The starting design, an 89-residue minibinder, lays two helices against a bacterial transposase IS200-like domain-containing protein.

Target sequence: MPRLARVVLPGVPHHVTQRGVRSMQIFQHDADRLEYLRLLKTNAEKYGIRFMAYCLMTNHVHLVAIPESKDSLARAIGEAHKAYTRAMNLRLGVRGYLFQGRFFSCPMDDRHAMAAAAYAERNPVRAGMVDCPWKYLWSSAGFHIGLSGRDLLVEPGVLVAGAEEWRKFLKQDPDGLDDMRAHFRTGRVLGAPEFEIEAERITGRRLRPLPAGRKKSGNRYCVSDLLKQ

Starting binder sequence: MTEEEREQRRADLQVMLSTVMIHLAFYRDGIAGTREEIRETEAALREDPGSEALQERLEYLLIQLKAYLSAEAHFMRDRAQIRAGLAAL

In silico complex, binder last:
Amino acid sequence: MPRLARVVLPGVPHHVTQRGVRSMQIFQHDADRLEYLRLLKTNAEKYGIRFMAYCLMTNHVHLVAIPESKDSLARAIGEAHKAYTRAMNLRLGVRGYLFQGRFFSCPMDDRHAMAAAAYAERNPVRAGMVDCPWKYLWSSAGFHIGLSGRDLLVEPGVLVAGAEEWRKFLKQDPDGLDDMRAHFRTGRVLGAPEFEIEAERITGRRLRPLPAGRKKSGNRYCVSDLLKQ
Amino acid sequence: MTEEEREQRRADLQVMLSTVMIHLAFYRDGIAGTREEIRETEAALREDPGSEALQERLEYLLIQLKAYLSAEAHFMRDRAQIRAGLAAL
């Protein structure tokens, strides 16, 4: 479990991810995914979040979310996950945790948020579940390329891209995948240098790497390949 | 079973029933909306039968409808089980 305080920037997109305990399934049936989306939508309206993108895998979720306040993300996602866990436990006649630890979040500038949205929507292709992103119903991809007129979670205009432009963008993984994954794991802000500077001003925290920072050649790289799924 | 245990079970089942009814309303709204989009897409296809874009949209909407109908059926079974549990008390 990460021990660093989350960096939350109201008004900007955040990549959010959460995994089931021991990487176990969090969705058993399509109805479970629909229930999860309903709970997310209800709590997003209550606590002030707009969603840009999502993907609901079997054992983890990716979201791109825009909080209105510094507490919106924790309140909305936390309450939705608590309600979903309670619903699943009641239905299955069990007790305990469904999700492993707290969710991870990473604030992003607009350009990196679009890349993160595409990253999330392409996850089923990378996992070998489908051969193109909009064949997977449990993401925002079909809505963003105009295959449906509405989506359970995302609304028009939050992702600023035309349907044809987005279709083309979804045909391959975005550039900088390894760097994005590293930021998603740590929760450090992901953006151009001016975005990092503005984030430090807003939060009052040092967020940029120190000079003479950690060298890759002298350290073990991340050993977890679970992020490839 | 004690009277206290019976009343607690009744209260739990009533909460579960209320929750299932909310889910059914949500899915039925999704079914209706999806059927409207399918009807519109089918009408557009009659005017342009060779449109690959409209065919792709129709395929997507049919998969979406199937998922909503499956969820409705799932929660209708849950509702029946909850009602049977309440009747047994």

The binder's first helix crosses target Leu34, Glu35 and Arg38 and reaches a target loop at Gly149 and Arg150. Its second helix runs from target loop residues Leu137, Leu147 and Ser148 toward Ala31 and Arg91. All structures and changes in binding are computed predictions, unconfirmed by measurement.

## Round 1: position 27

Binder Tyr27, which rests against target Leu34, is mutated to Val. The variant ranks better and becomes the current lead. Valine keeps the Leu34 contact, suggesting that a compact hydrophobic group suits this spot on the target helix better than a bulky phenol.

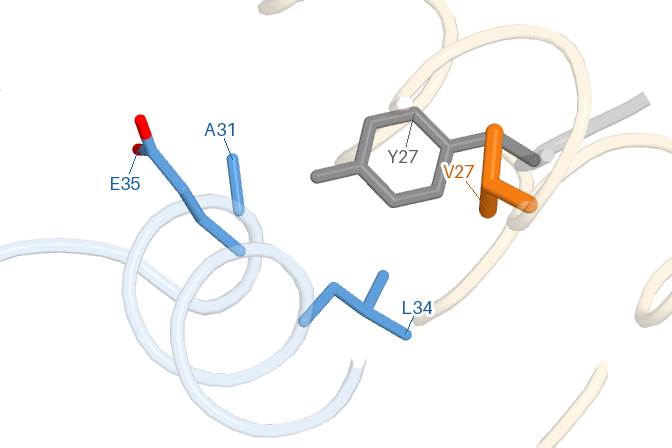
Tyr27 to Val, with the old side chain gray, the new one orange, and target Ala31, Leu34 and Glu35 blue. These views use one predicted model apiece and draw its polar contacts as dashes; the text follows the consensus of the predictions, so the two can differ.

## Round 2: positions 15 and 74

Val15 to Glu is paired with His74 to Phe. The valine has no steady partner, while the histidine touches target His29 and Ala31. The pair is predicted to be advantageous and is carried forward.

Glu15 forms a salt bridge with target Arg86. Phe74 retains the histidine's partners and adds target Arg91, and binder Phe75 now meets target Glu35. Either the new charge pair or the more hydrophobic ring could be responsible, since neither is tested alone.

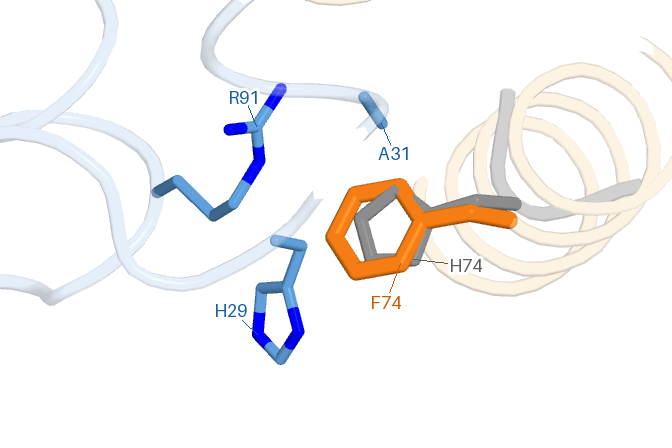
His74 to Phe, with target His29, Ala31 and Arg91.

## Round 3: positions 57 and 78

Arg57 to Pro and Asp78 to Ser both alter the second helix. The arginine touches target Leu147 and hydrogen-bonds to the Gly146 backbone, and the aspartate pairs with target Arg91. The ranking hardly moves, so the current lead stays. Pro57 keeps only Leu147, and Ser78 has no lasting contact, which suggests that the lost polar links contribute little.

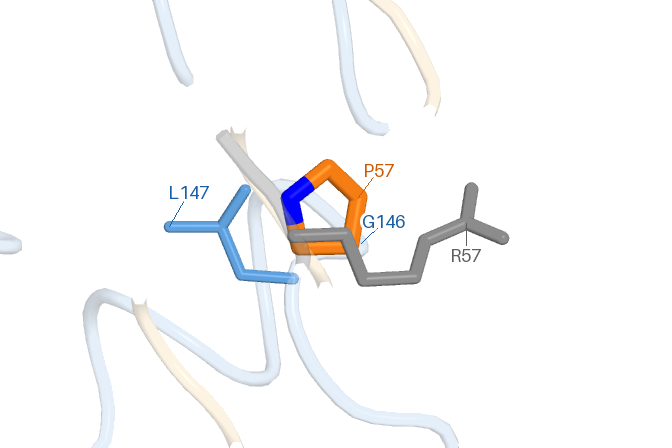
Arg57 to Pro, with target Gly146 and Leu147.

## Round 4: position 74

Phe74 to Tyr adds a hydroxyl to the ring lying against target His29, Ala31 and Arg91. The mutation is predicted to be tolerated but is not kept. Tyrosine holds His29 and Ala31 while losing Arg91, so that last contact appears dispensable.

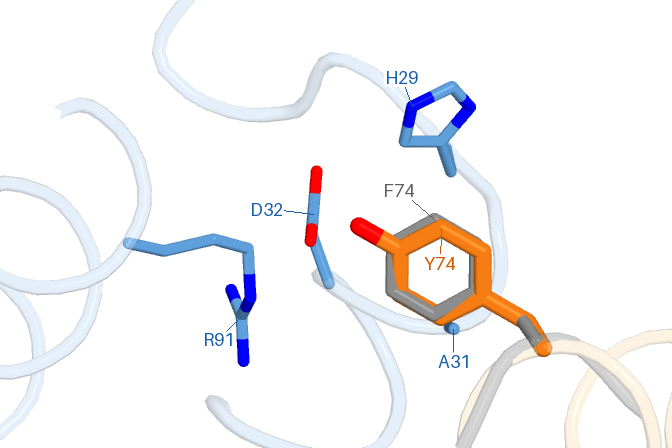
Phe74 to Tyr, with target His29, Ala31, Asp32 and Arg91.

## Round 5: positions 26 and 75

Phe26 to Asp and Phe75 to Lys replace two rings with charges. The first ring touches target Arg38 and Leu152, the second target Ala31 and Glu35. The variant ranks about level with the current lead and is set aside.

Asp26 forms a salt bridge with Arg38 but gives up Leu152, and Lys75 forms one with Glu35. Binder Ile22 and His23 lose interactions with Arg38, and binder Asp29 loses its bridge to target Arg150. The gains may simply offset the losses.

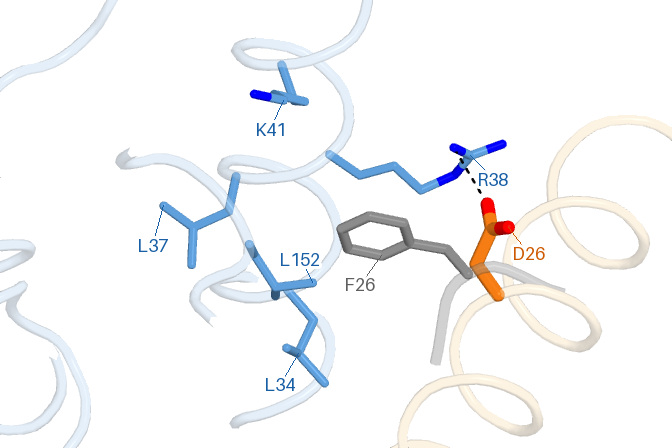
Phe26 to Asp, with target Leu34, Leu37, Arg38, Lys41 and Leu152.

## Round 6: position 26

Phe26 to Tyr modifies the ring beside target Arg38 and Leu152. The predicted effect is neutral, and Phe remains. Tyrosine reaches the same partners, apparently with room for its hydroxyl but no benefit from it.

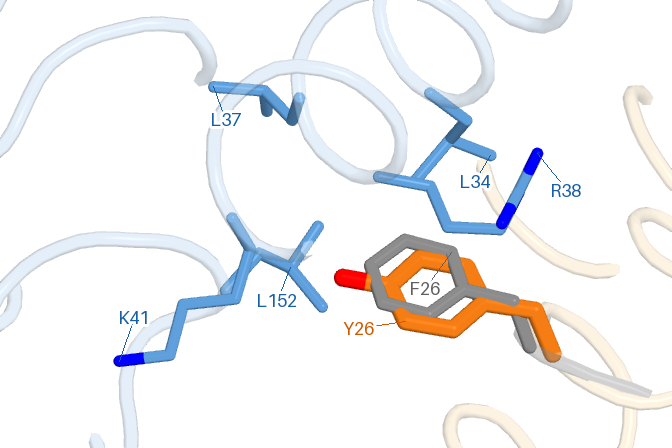
Phe26 to Tyr, with target Leu34, Leu37, Arg38, Lys41 and Leu152.

## Round 7: position 23

His23 to Thr shortens a first-helix residue that lies against target Glu35 and Arg38 and hydrogen-bonds to the latter. This design ranks higher and takes over as the current lead.

Threonine preserves the Glu35 contact and the hydrogen bond. Binder Glu15 now reaches target Leu90, binder Phe26 reaches target Leu37, and binder Glu37 bonds to the backbone of target Arg150. Some contacts lapse, including those from binder Glu56 to target Trp134 and binder Phe74 to target Arg91. The smaller side chain plausibly lets the first helix settle more snugly.

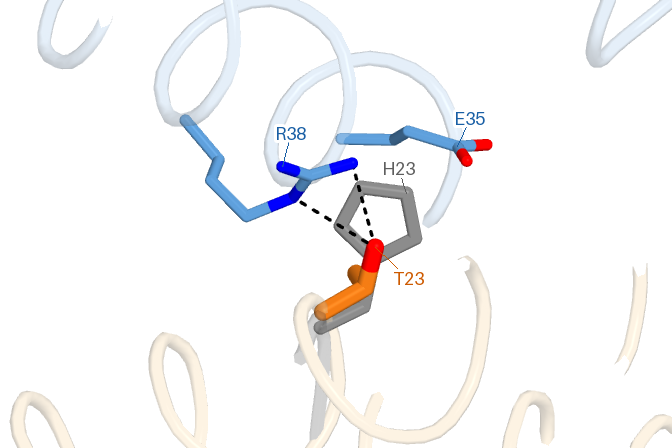
His23 to Thr, with target Glu35 and Arg38.

## Round 8: position 37

Glu37 to Gln removes the charge from a binder residue hydrogen-bonded to the target backbone at Gly149 and Arg150. It ranks much the same and is not adopted. The amide bonds only to Gly149, so a partial hold on this loop may be enough.

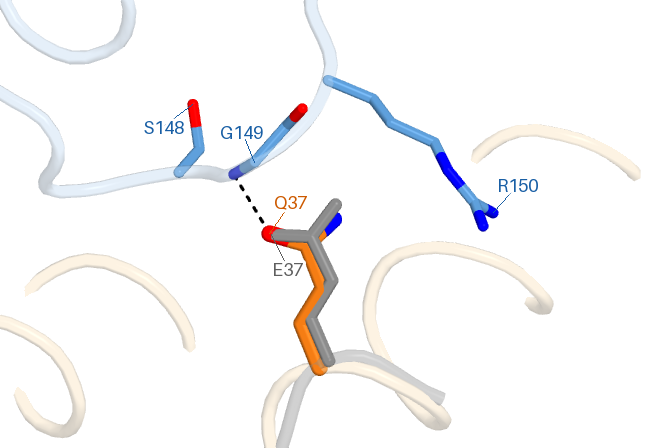
Glu37 to Gln, with target Ser148, Gly149 and Arg150.

## Round 9: position 16

Met16 to Leu puts a branched side chain where the first helix touches target Leu90. The swap is predicted to be tolerated, and the current lead stands. Leucine also reaches target Ala87 and Arg91, but the wider contact seems to add little.

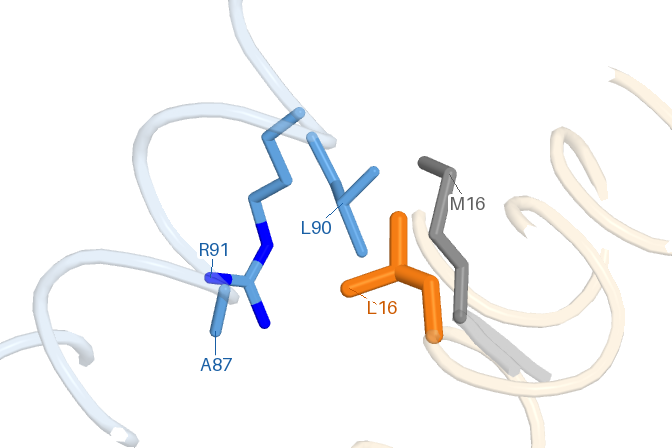
Met16 to Leu, with target Ala87, Leu90 and Arg91.

## Round 10: positions 22 and 78

Ile22 to Tyr comes with Asp78 to Glu. The isoleucine leans on target Arg38, and the aspartate forms a salt bridge with target Arg91. The ranking is essentially unchanged, and neither mutation is kept. Both replacements preserve those interactions, which probably explains the tie.

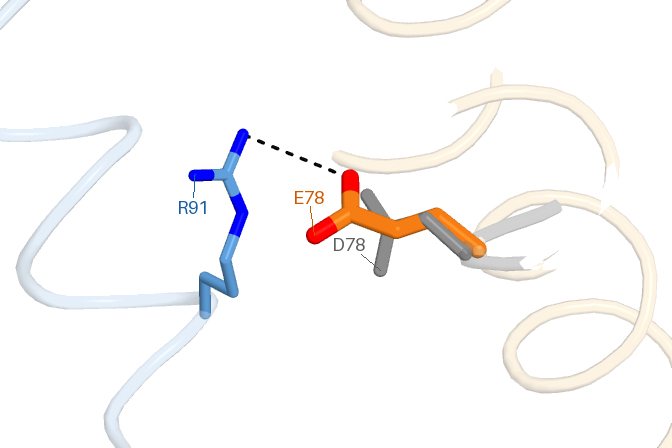
Asp78 to Glu, with target Arg91.

## Round 11: position 78

Asp78 to Gln neutralizes the binder's partner for target Arg91. The variant ranks alongside the current lead, which is retained. Glutamine lies against the arginine without a salt bridge. As in round 3, this charge pair appears to be worth little, perhaps because water competes for both charges.

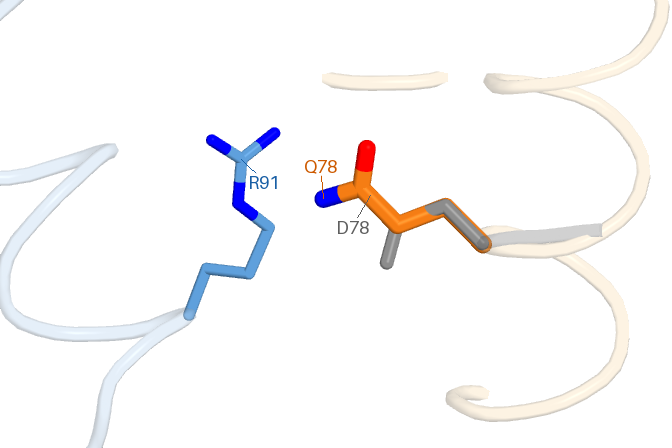
Asp78 to Gln, with target Arg91.

## Round 12: position 16

Met16 to Arg brings a positive charge to the contact with target Leu90. It is predicted to be tolerated, though Met stays. The new side chain touches target Leu90 and Arg91. Its long hydrocarbon stem may stand in for methionine while its tip avoids the neighboring positive charge.

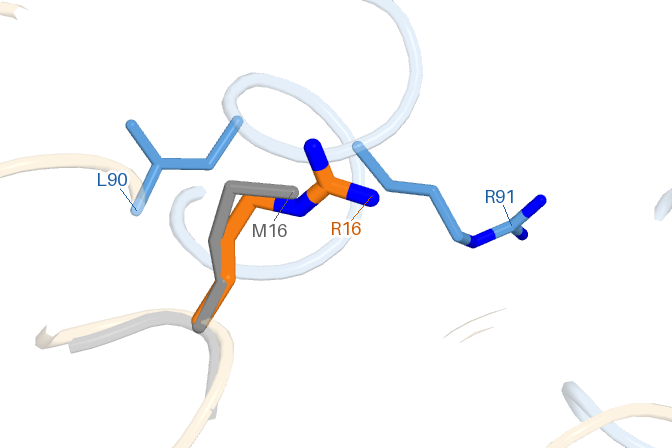
Met16 to Arg, with target Leu90 and Arg91.

## Round 13: position 68

Tyr68 to Phe strips the hydroxyl from a second-helix ring nestled among target Leu34, Trp138 and Leu152. The design ranks about equally, so Tyr is retained. Phenylalanine meets the same residues, implying that the ring does the work in this hydrophobic patch.

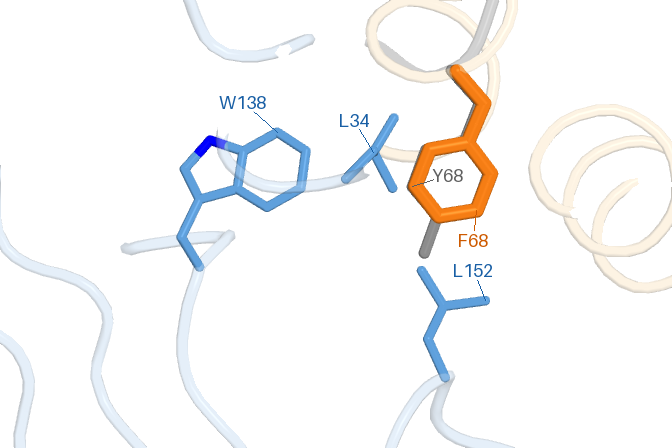
Tyr68 to Phe, with target Leu34, Trp138 and Leu152.

## Round 14: position 60

Tyr60 to Phe makes the same change where the binder covers target Leu137, Gly142, Leu147 and Ser148. No appreciable difference is predicted, and the current lead holds. These contacts all persist, so this hydroxyl also looks unnecessary.

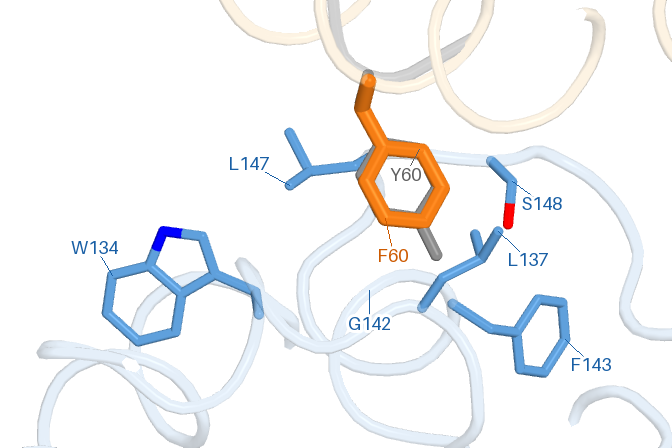
Tyr60 to Phe, with target residues including Leu137, Gly142, Leu147 and Ser148.

## Round 15: position 74

Phe74 to Gly deletes the side chain touching target His29 and Ala31. The mutation is predicted to be tolerated but is not carried forward. Glycine makes no steady contact, and binder Asp78 loses its bridge to target Arg91. The contacts do not explain why this costs nothing, though the result hints that Glu15 matters more than Phe74 in round 2.

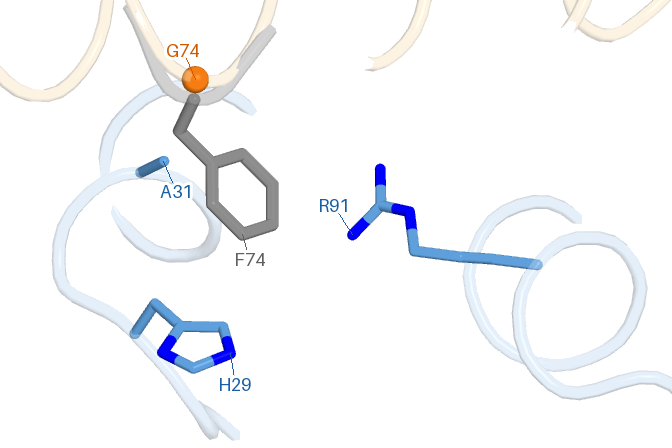
Phe74 to Gly, with target His29, Ala31 and Arg91.

## Round 16: positions 63 and 78

Ile63 to Val is combined with Asp78 to Gln. The isoleucine only grazes target Leu137, while the aspartate pairs with target Arg91. The variant ranks about the same, leaving the current lead in place. Both new residues merely brush those partners, consistent with minor roles at the interface.

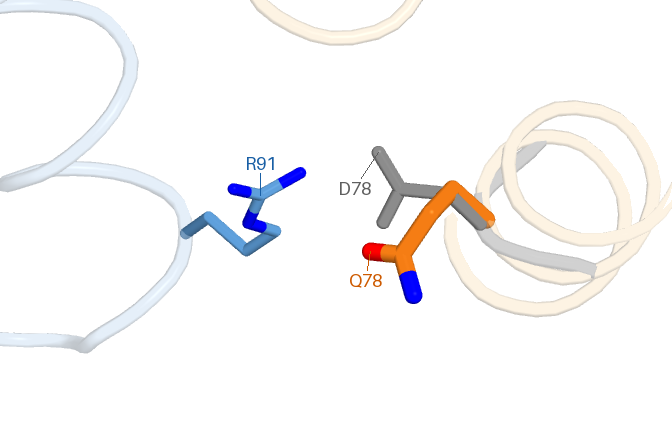
Asp78 to Gln, with target Arg91.

## The resulting design

The best design overall is the lead from round 7, which ranks far better than the start. It carries Val15 to Glu, His23 to Thr, Tyr27 to Val and His74 to Phe.

Final binder sequence: MTEEEREQRRADLQEMLSTVMITLAFVRDGIAGTREEIRETEAALREDPGSEALQERLEYLLIQLKAYLSAEAFFMRDRAQIRAGLAAL

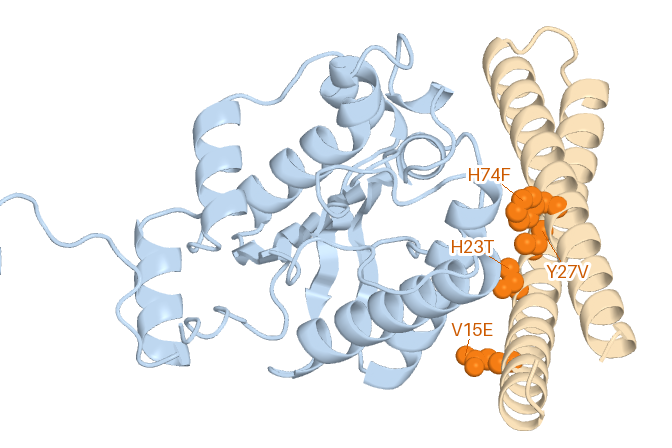
The final complex, with the target pale blue, the binder pale orange and side chains that differ from the start as orange spheres.

The predictions favor compact side chains where the binder's first helix crosses target Leu34, Glu35 and Arg38: a small hydrophobic residue at binder position 27 and a small hydrogen-bonding one at 23. An acid at 15, facing target Arg86, probably helps, although its effect is never isolated.

Binder rings at 60 and 68 cover the target's hydrophobic surface around Leu137, Trp138, Leu147 and Leu152, and either Tyr or Phe serves. Binder position 26 accepts either ring too, and takes Asp when Lys75 accompanies it. At binder position 37, Glu or Gln can hold the target's loop backbone.

Binder positions 16, 74 and 78 are permissive, and extra contact with target Arg91 brings no clear predicted gain. No variant ranks plainly worse, so the evidence on what to avoid is limited to the residues replaced, chiefly the bulkier His at 23 and Tyr at 27.